# Varying a nanobody against a Rickettsia phage-related transcriptional regulator

The target was a phage-related transcriptional regulator from Rickettsia, possibly one domain of it: MSDKHIIEYQGKPAFVVLPFNEYQELINFKKRHITDEELYLEGIAKNEEYFPEELVQKILSGENPIKVYREYRGLSQEQLATKIGKTKQYISAIEKGSRTGTIDTLKKLSTVLNIDLDML

The starting nanobody, numbered sequentially like the target, was: EVQLVESGGGVVQPGRSLRLSCAASGFTISDYGMHWVRQAPGKGLEWIGWIIYRGRTYYNPSLKSLVTISRDDSTNTLYLQMNSLRAEDTAIYYCARTGFDSGGQFDVYWGKGTLVTVSS

A model of the two together, with the target as the first chain:
Amino acid sequence: MSDKHIIEYQGKPAFVVLPFNEYQELINFKKRHITDEELYLEGIAKNEEYFPEELVQKILSGENPIKVYREYRGLSQEQLATKIGKTKQYISAIEKGSRTGTIDTLKKLSTVLNIDLDML
Amino acid sequence: EVQLVESGGGVVQPGRSLRLSCAASGFTISDYGMHWVRQAPGKGLEWIGWIIYRGRTYYNPSLKSLVTISRDDSTNTLYLQMNSLRAEDTAIYYCARTGFDSGGQFDVYWGKGTLVTVSS
Repeated sequence: MSDKHIIEYQGKPAFVVLPFNEYQELINFKKRHITDEELYLEGIAKNEEYFPEELVQKILSGENPIKVYREYRGLSQEQLATKIGKTKQYISAIEKGSRTGTIDTLKKLSTVLNIDLDML
Repeated sequence: EVQLVESGGGVVQPGRSLRLSCAASGFTISDYGMHWVRQAPGKGLEWIGWIIYRGRTYYNPSLKSLVTISRDDSTNTLYLQMNSLRAEDTAIYYCARTGFDSGGQFDVYWGKGTLVTVSS
């Protein structure tokens, strides 16, 4: 039988001494659990990675992706503008292609629209 | 000036694999979203997937296990690897570029297509 040595503090278990190979097995097991949790979180994110085909069709037809994602999230131009600290006219100009957003503005848009910045 | 030329199509037996190429000129493919789309006889366009400019890929869920999109930045070429081909994969396959031009306008460019026929 492997010997665990439990060191108590104030009458409660506080520390355990393990053979190094058992420690390594526990760390590898914990890595697998963290990996499983990461896979679960990636599964949640995959719902966003698998874009509805209708959105992609709109983008492929030439619609501005900021407009496409804004409408998918149910936001008006005014609502989106408020969330990023800009005017409705600013959002309208970006969606029409008459204004190019700054990198900071594009980062705010990607956060509010919950998409990768690279999608813009 | 922007050109997309697909190649690698032809007649292939069911169950086999095929790799399609899309040679791009007039732009750097890593600066844009690049898509594969197909159209079976008598059907509408079906989106296969895309690779965004930092290299992340997104796929049509119905095709995800059967296809892989990649690109080679040194040859400015987009690839579609298709495995376990079936008769219903018979289609004209197109590559397409999405992205913003220097003036902030969103544009889509299409290749001419390459025919894949899956027949025993």

All structures and binding outcomes here were predicted from models, not measured.

## Step 1: R56K

Binder Arg56, in the CDR2 loop, formed a salt bridge with target Asp116. With R56K, binding was expected to stay level with the start. Lysine only grazed Asp116, suggesting that the bridge added little. The start remained the current lead.

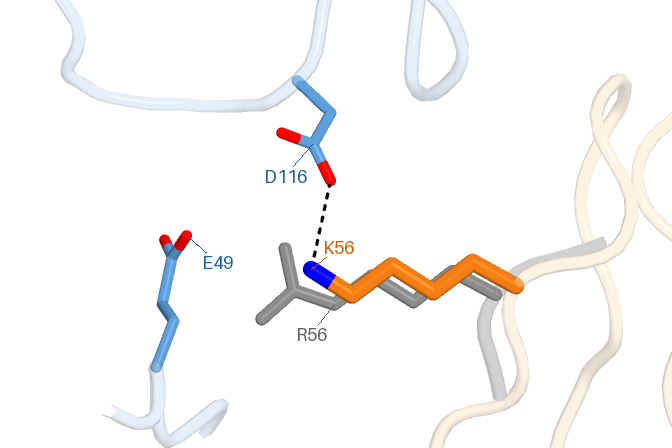
R56K near target Glu49 and Asp116, with the old side chain gray, the new one orange and target residues blue. Dashes in these pictures mark polar contacts in a single prediction; the discussion ignores those that don't recur across predictions.

## Step 2: Y53F

Tyr53, also in CDR2, rested against target Asp118. After Y53F, the modeled interface was plausibly as stable as before. The pose shifted, but phenylalanine still met Asp118, so the hydroxyl seemed dispensable. Tyrosine stayed.

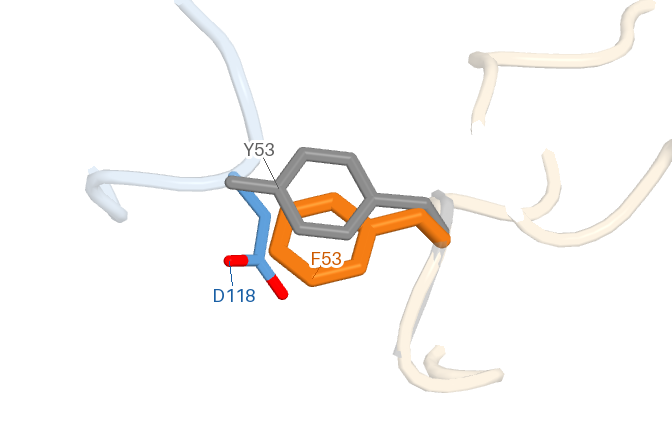
Y53F beside target Asp118, with the old binder laid onto the new pose.

## Step 3: Y53R

Y53R replaced that same ring against Asp118 with a long, positive side chain. The variant was expected to surpass the current lead in binding, and the mutation was carried forward.

Arg53 kept the packing, formed a salt bridge with Asp118 and hydrogen-bonded to the backbone of target Leu117 and Asp118. Elsewhere, binder Asn60 gained a hydrogen bond to target Glu53. Arginine's guanidinium group offers both charge and several hydrogen-bond donors, which probably suited this cluster of oxygen atoms.

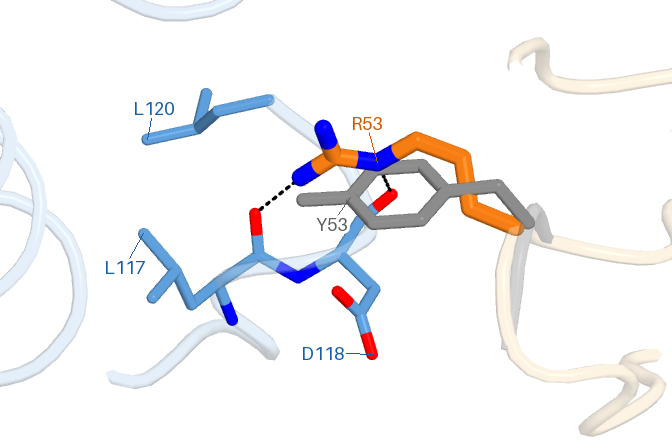
Y53R near target Leu117, Asp118 and Leu120, with the old binder laid onto the new pose.

## Step 4: R53H

R53H put histidine where arginine had engaged Asp118 and the target backbone. Predicted recognition was poorer than with the current lead. His53 touched Asp118 without the salt bridge or hydrogen bonds, probably because it is shorter and mostly uncharged.

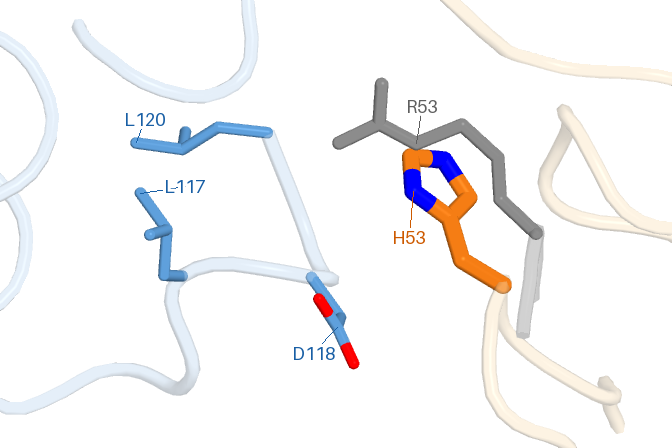
R53H with target Leu117, Asp118 and Leu120.

## Step 5: R56L

R56L removed the charge that paired binder Arg56 with target Asp116. The binder was predicted to bind as before, so the current lead stood. Leucine hardly reached Asp116, but binder Arg54 took up a salt bridge to it, perhaps compensating.

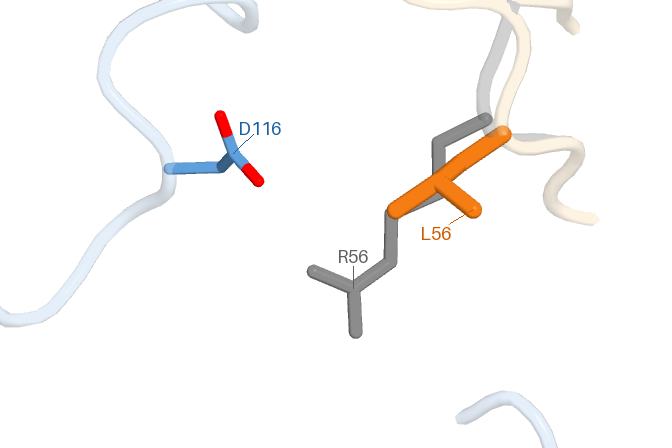
R56L beside target Asp116.

## Step 6: Y58L

In the current lead, Tyr58 of CDR2 lay against target Phe51 and Met119. The Y58L variant was computed to bind just as strongly, and was not adopted. Leucine retained only Met119, while binder Gln105 gained a hydrogen bond to the backbone of target Lys96. A smaller hydrophobic side chain apparently sufficed here.

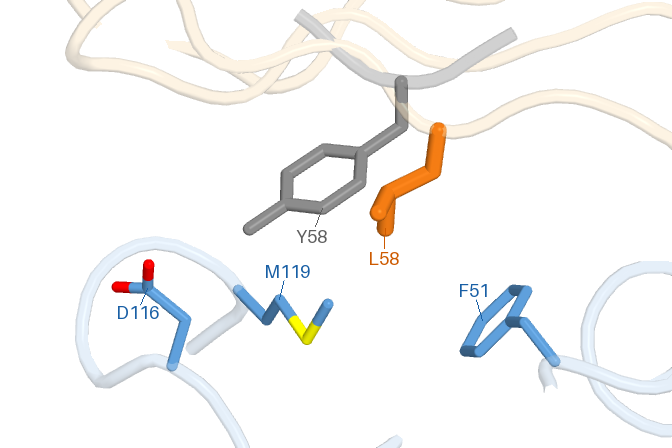
Y58L with target Phe51, Asp116 and Met119.

## Step 7: F106L

Phe106, in CDR3, spanned target Ile59, Gly62, Glu63, Asn64 and Pro65. With F106L, binding was expected to drop sharply relative to the current lead.

Leucine reached only Asn64 and Pro65, and binder Phe100 lost its own contact with Asn64. Hydrophobicity alone seemed insufficient: covering this target loop and the flanking helix ends probably took a broad, flat ring.

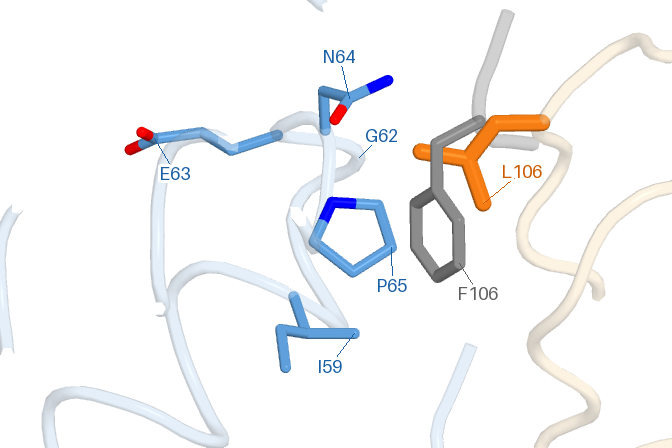
F106L with target Ile59, Gly62, Glu63, Asn64 and Pro65.

## Step 8: H35G

His35, in CDR1, leaned on target Leu60. After H35G removed the side chain, the modeled interface was plausibly far less stable.

Glycine made no lasting contact, and binder Trp110 also let go of Leu60. New packing of binder Trp50 on target Ile59, and binder Ile52 on target Met119, did not make up the difference. His35 probably helped enclose the leucine.

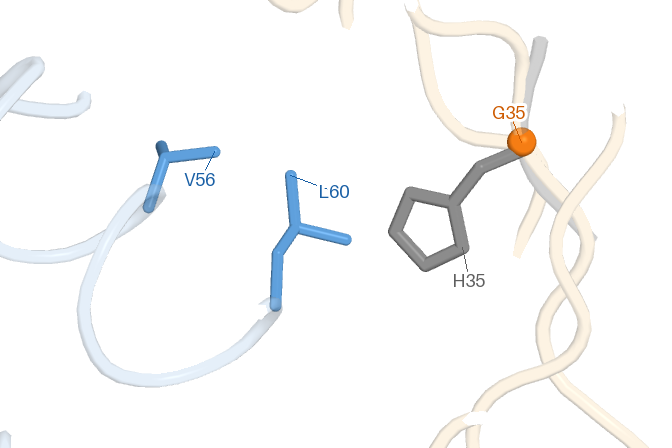
H35G near target Val56 and Leu60.

## Step 9: R53M

R53M exchanged the arginine bonded to target Leu117 and Asp118 for a flexible, neutral side chain. The variant was expected to fall short of the current lead in binding.

Methionine merely rested on Asp118. Binder Arg54 gained a backbone hydrogen bond to that aspartate, while binder Phe106 lost target Asn64. Length apparently could not replace arginine's polar tip.

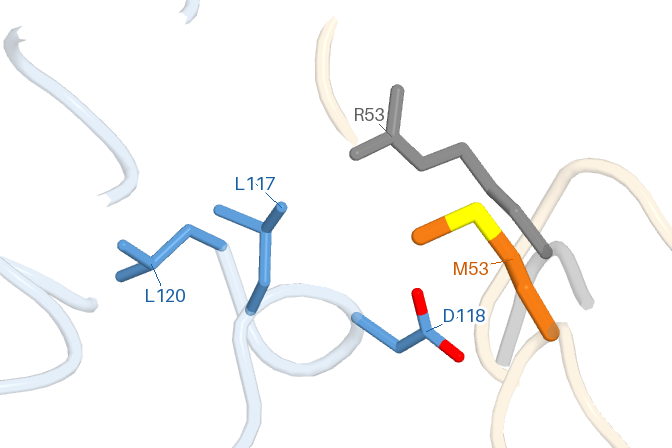
R53M with target Leu117, Asp118 and Leu120.

## Step 10: W50M

Trp50, in CDR2, touched target Met119. In the W50M variant, predicted recognition was intact, leaving the current lead unchanged. Methionine made the same contact, suggesting that it did not require a large aromatic ring.

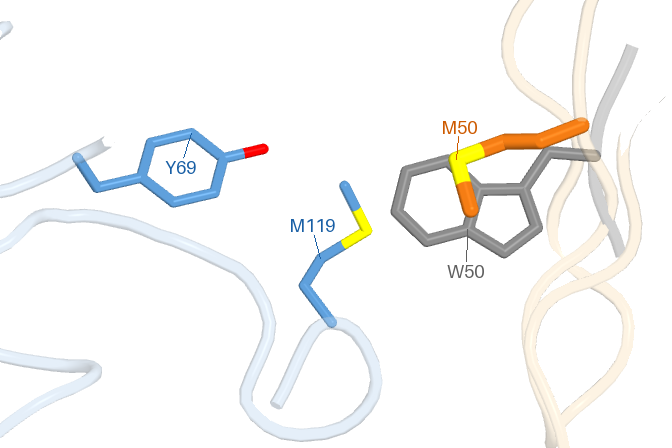
W50M near target Tyr69 and Met119.

## Step 11: R53I

R53I placed a branched hydrocarbon where binder Arg53 held target Asp118 and the adjacent backbone. The variant was computed to bind less strongly than the current lead. Isoleucine kept only the packing on Asp118, and binder Phe106 again lost target Asn64. As with histidine and methionine, the missing polar bonds were the likely cost.

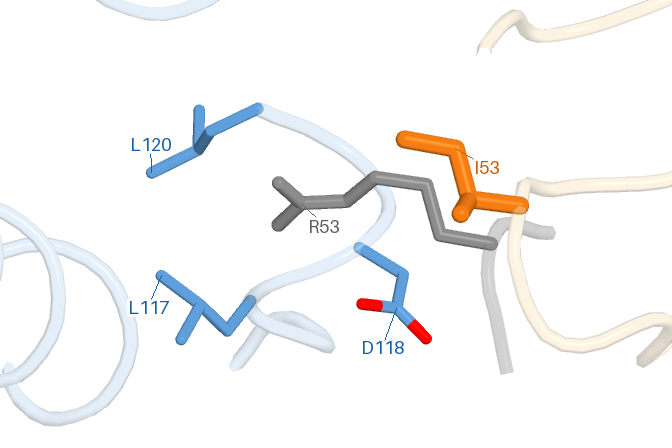
R53I with target Leu117, Asp118 and Leu120.

## Step 12: V108W

Val108, in CDR3, sat against target Leu60. After V108W, the binder was predicted to bind far more loosely. The complex could not be modeled reliably, so the new contacts were unknown. Tryptophan may simply have been too bulky for a space that suited valine.

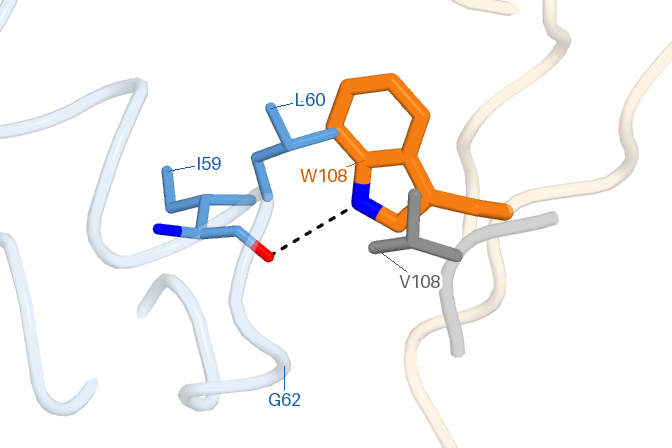
V108W near target Ile59, Leu60 and Gly62.

## Step 13: R54S

Arg54, in CDR2, touched target Asp118 and formed a salt bridge with it. With R54S, binding was expected to increase, and this variant became the current lead.

Serine stayed against Asp118 without the bridge, and binder Ile52 gained contact with target Met119. Since Arg53 already paired with the aspartate, a second arginine may have been redundant, and a small neighbor may have let the loop settle more closely.

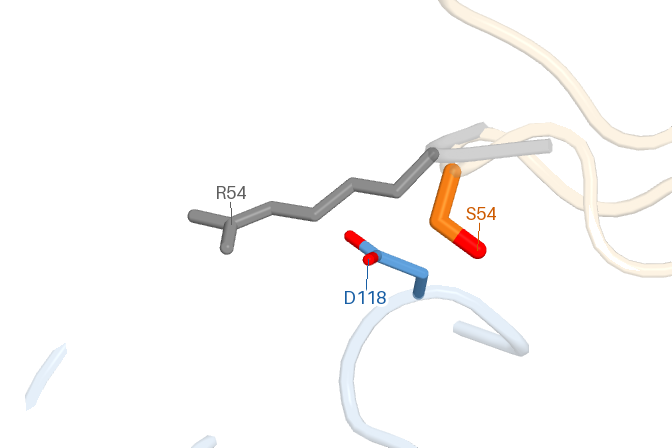
R54S beside target Asp118.

## Step 14: V108T

V108T kept the shape of the valine against target Leu60 but swapped one methyl group for a hydroxyl. The modeled interface was plausibly much less stable than the current lead's.

Threonine still touched Leu60 and even hydrogen-bonded to its backbone. Binder Thr98 also reached Leu60, while binder Phe106 lost target Glu63. These contacts did not readily explain so large a decline, although burying a hydroxyl can cost more than one hydrogen bond repays.

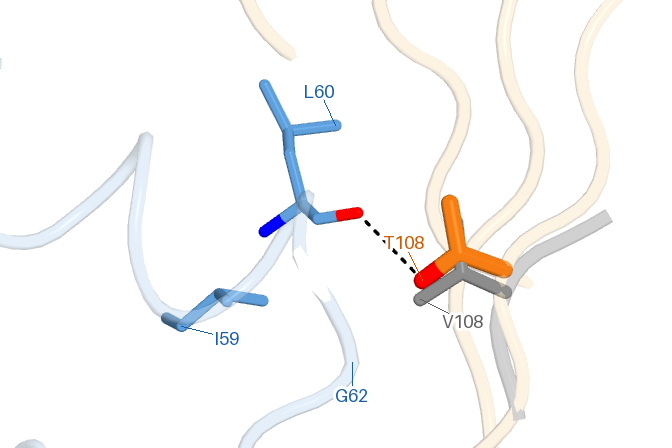
V108T near target Ile59, Leu60 and Gly62.

## Step 15: W50I

W50I replaced the CDR2 tryptophan on target Met119 with a compact, branched side chain. The variant was expected to outdo the current lead in binding, and the mutation was kept.

Ile50 met target Phe51 instead, as did the binder's framework residue Trp47, and binder Tyr58 reached target Tyr50. In exchange, Trp47 lost its packing and backbone hydrogen bond with target Glu53, and binder Arg56 lost its bridge to Asp116. Methionine had made no difference in an earlier background, so isoleucine's shape, more than smaller size alone, may have favored packing around the target's two rings.

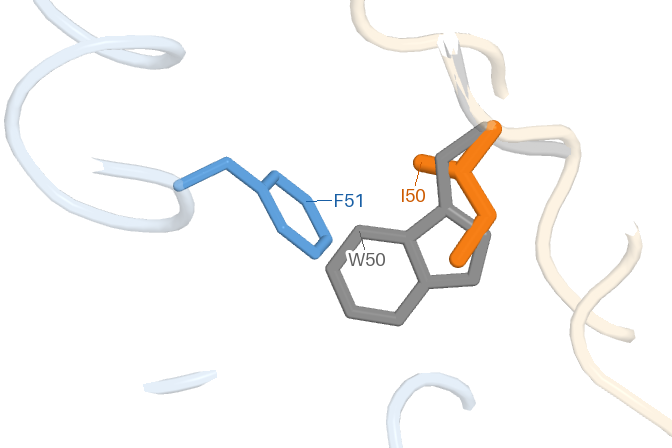
W50I beside target Phe51, with the old binder laid onto the new pose.

## Step 16: F100Y

Phe100, in CDR3, contacted target Asn64, Pro65 and Leu120. In the F100Y variant, predicted recognition was poorer than with the current lead.

Tyrosine kept Leu120 and hydrogen-bonded to its backbone, but left Asn64 and Pro65. Binder Arg53 lost both bonds to the target backbone, and Ile50 traded Phe51 for Met119. Binder Tyr58 also reached Met119, and Ser54 gained a backbone hydrogen bond to Asp118. Accommodating the hydroxyl may have pulled the binder away from more valuable contacts.

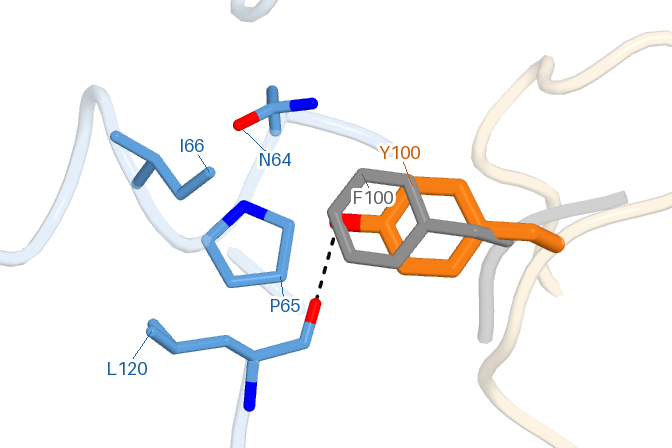
F100Y with target Asn64, Pro65, Ile66 and Leu120.

## Step 17: Y58R

Binder Tyr58 now lay against target Asn47, Tyr50 and Phe51. The Y58R variant was computed to bind far less strongly than the current lead.

Arginine kept only Phe51. Binder Ile50, Ser54 and Gln105 lost target Phe51, Asp118 and Gly97, respectively, although the Arg56 bridge to Asp116 returned. Leucine had been tolerated in an earlier background, so a charge in this aromatic patch was a likelier problem than loss of the ring alone.

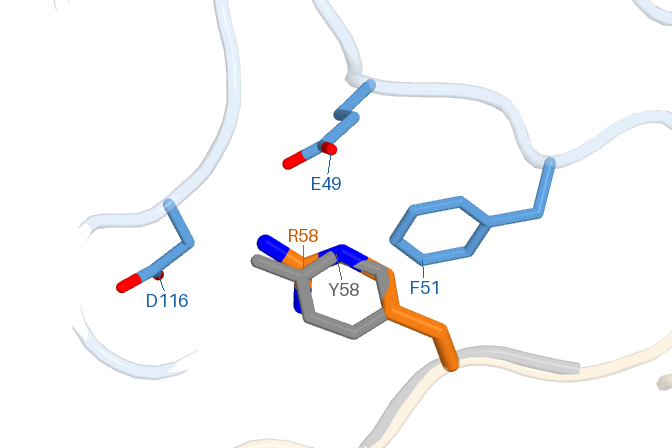
Y58R with target Glu49, Phe51 and Asp116.

## What this target wants from a binder

The best design, W50I/Y53R/R54S, had a confidently modeled interface and was predicted to bind far better than the start: EVQLVESGGGVVQPGRSLRLSCAASGFTISDYGMHWVRQAPGKGLEWIGIIIRSGRTYYNPSLKSLVTISRDDSTNTLYLQMNSLRAEDTAIYYCARTGFDSGGQFDVYWGKGTLVTVSS

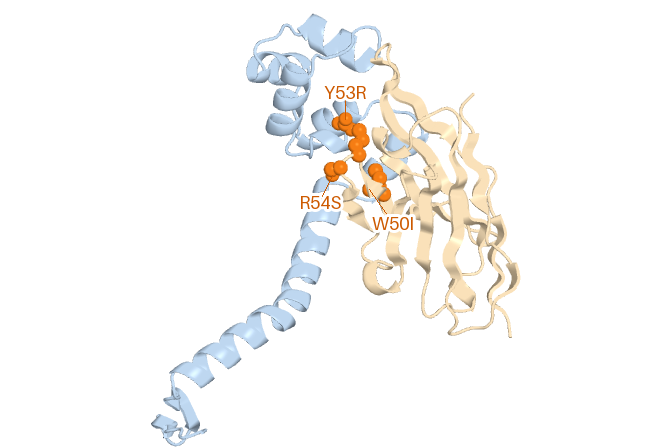
The final complex, with the target pale blue, the binder pale orange and the W50I/Y53R/R54S side chains as orange spheres.

In CDR2, the predictions favored arginine at 53 to engage target Asp118 and the nearby backbone, with a small serine at 54. Around target Phe51, they favored a compact isoleucine at 50 alongside binder Trp47 and an uncharged, largely hydrophobic residue at 58. Position 56 tolerated both substitutions tried.

Elsewhere, they favored keeping binder His35 and a small, nonpolar Val108 against target Leu60, and phenylalanines at 100 and 106 over target Asn64 and Pro65. They argued most strongly against extra bulk or a hydroxyl at 108, trimming 35 or 106, and arginine at 58. At both 100 and 108, a new hydrogen bond came with weaker predicted binding, so the models preferred those positions to stay nonpolar.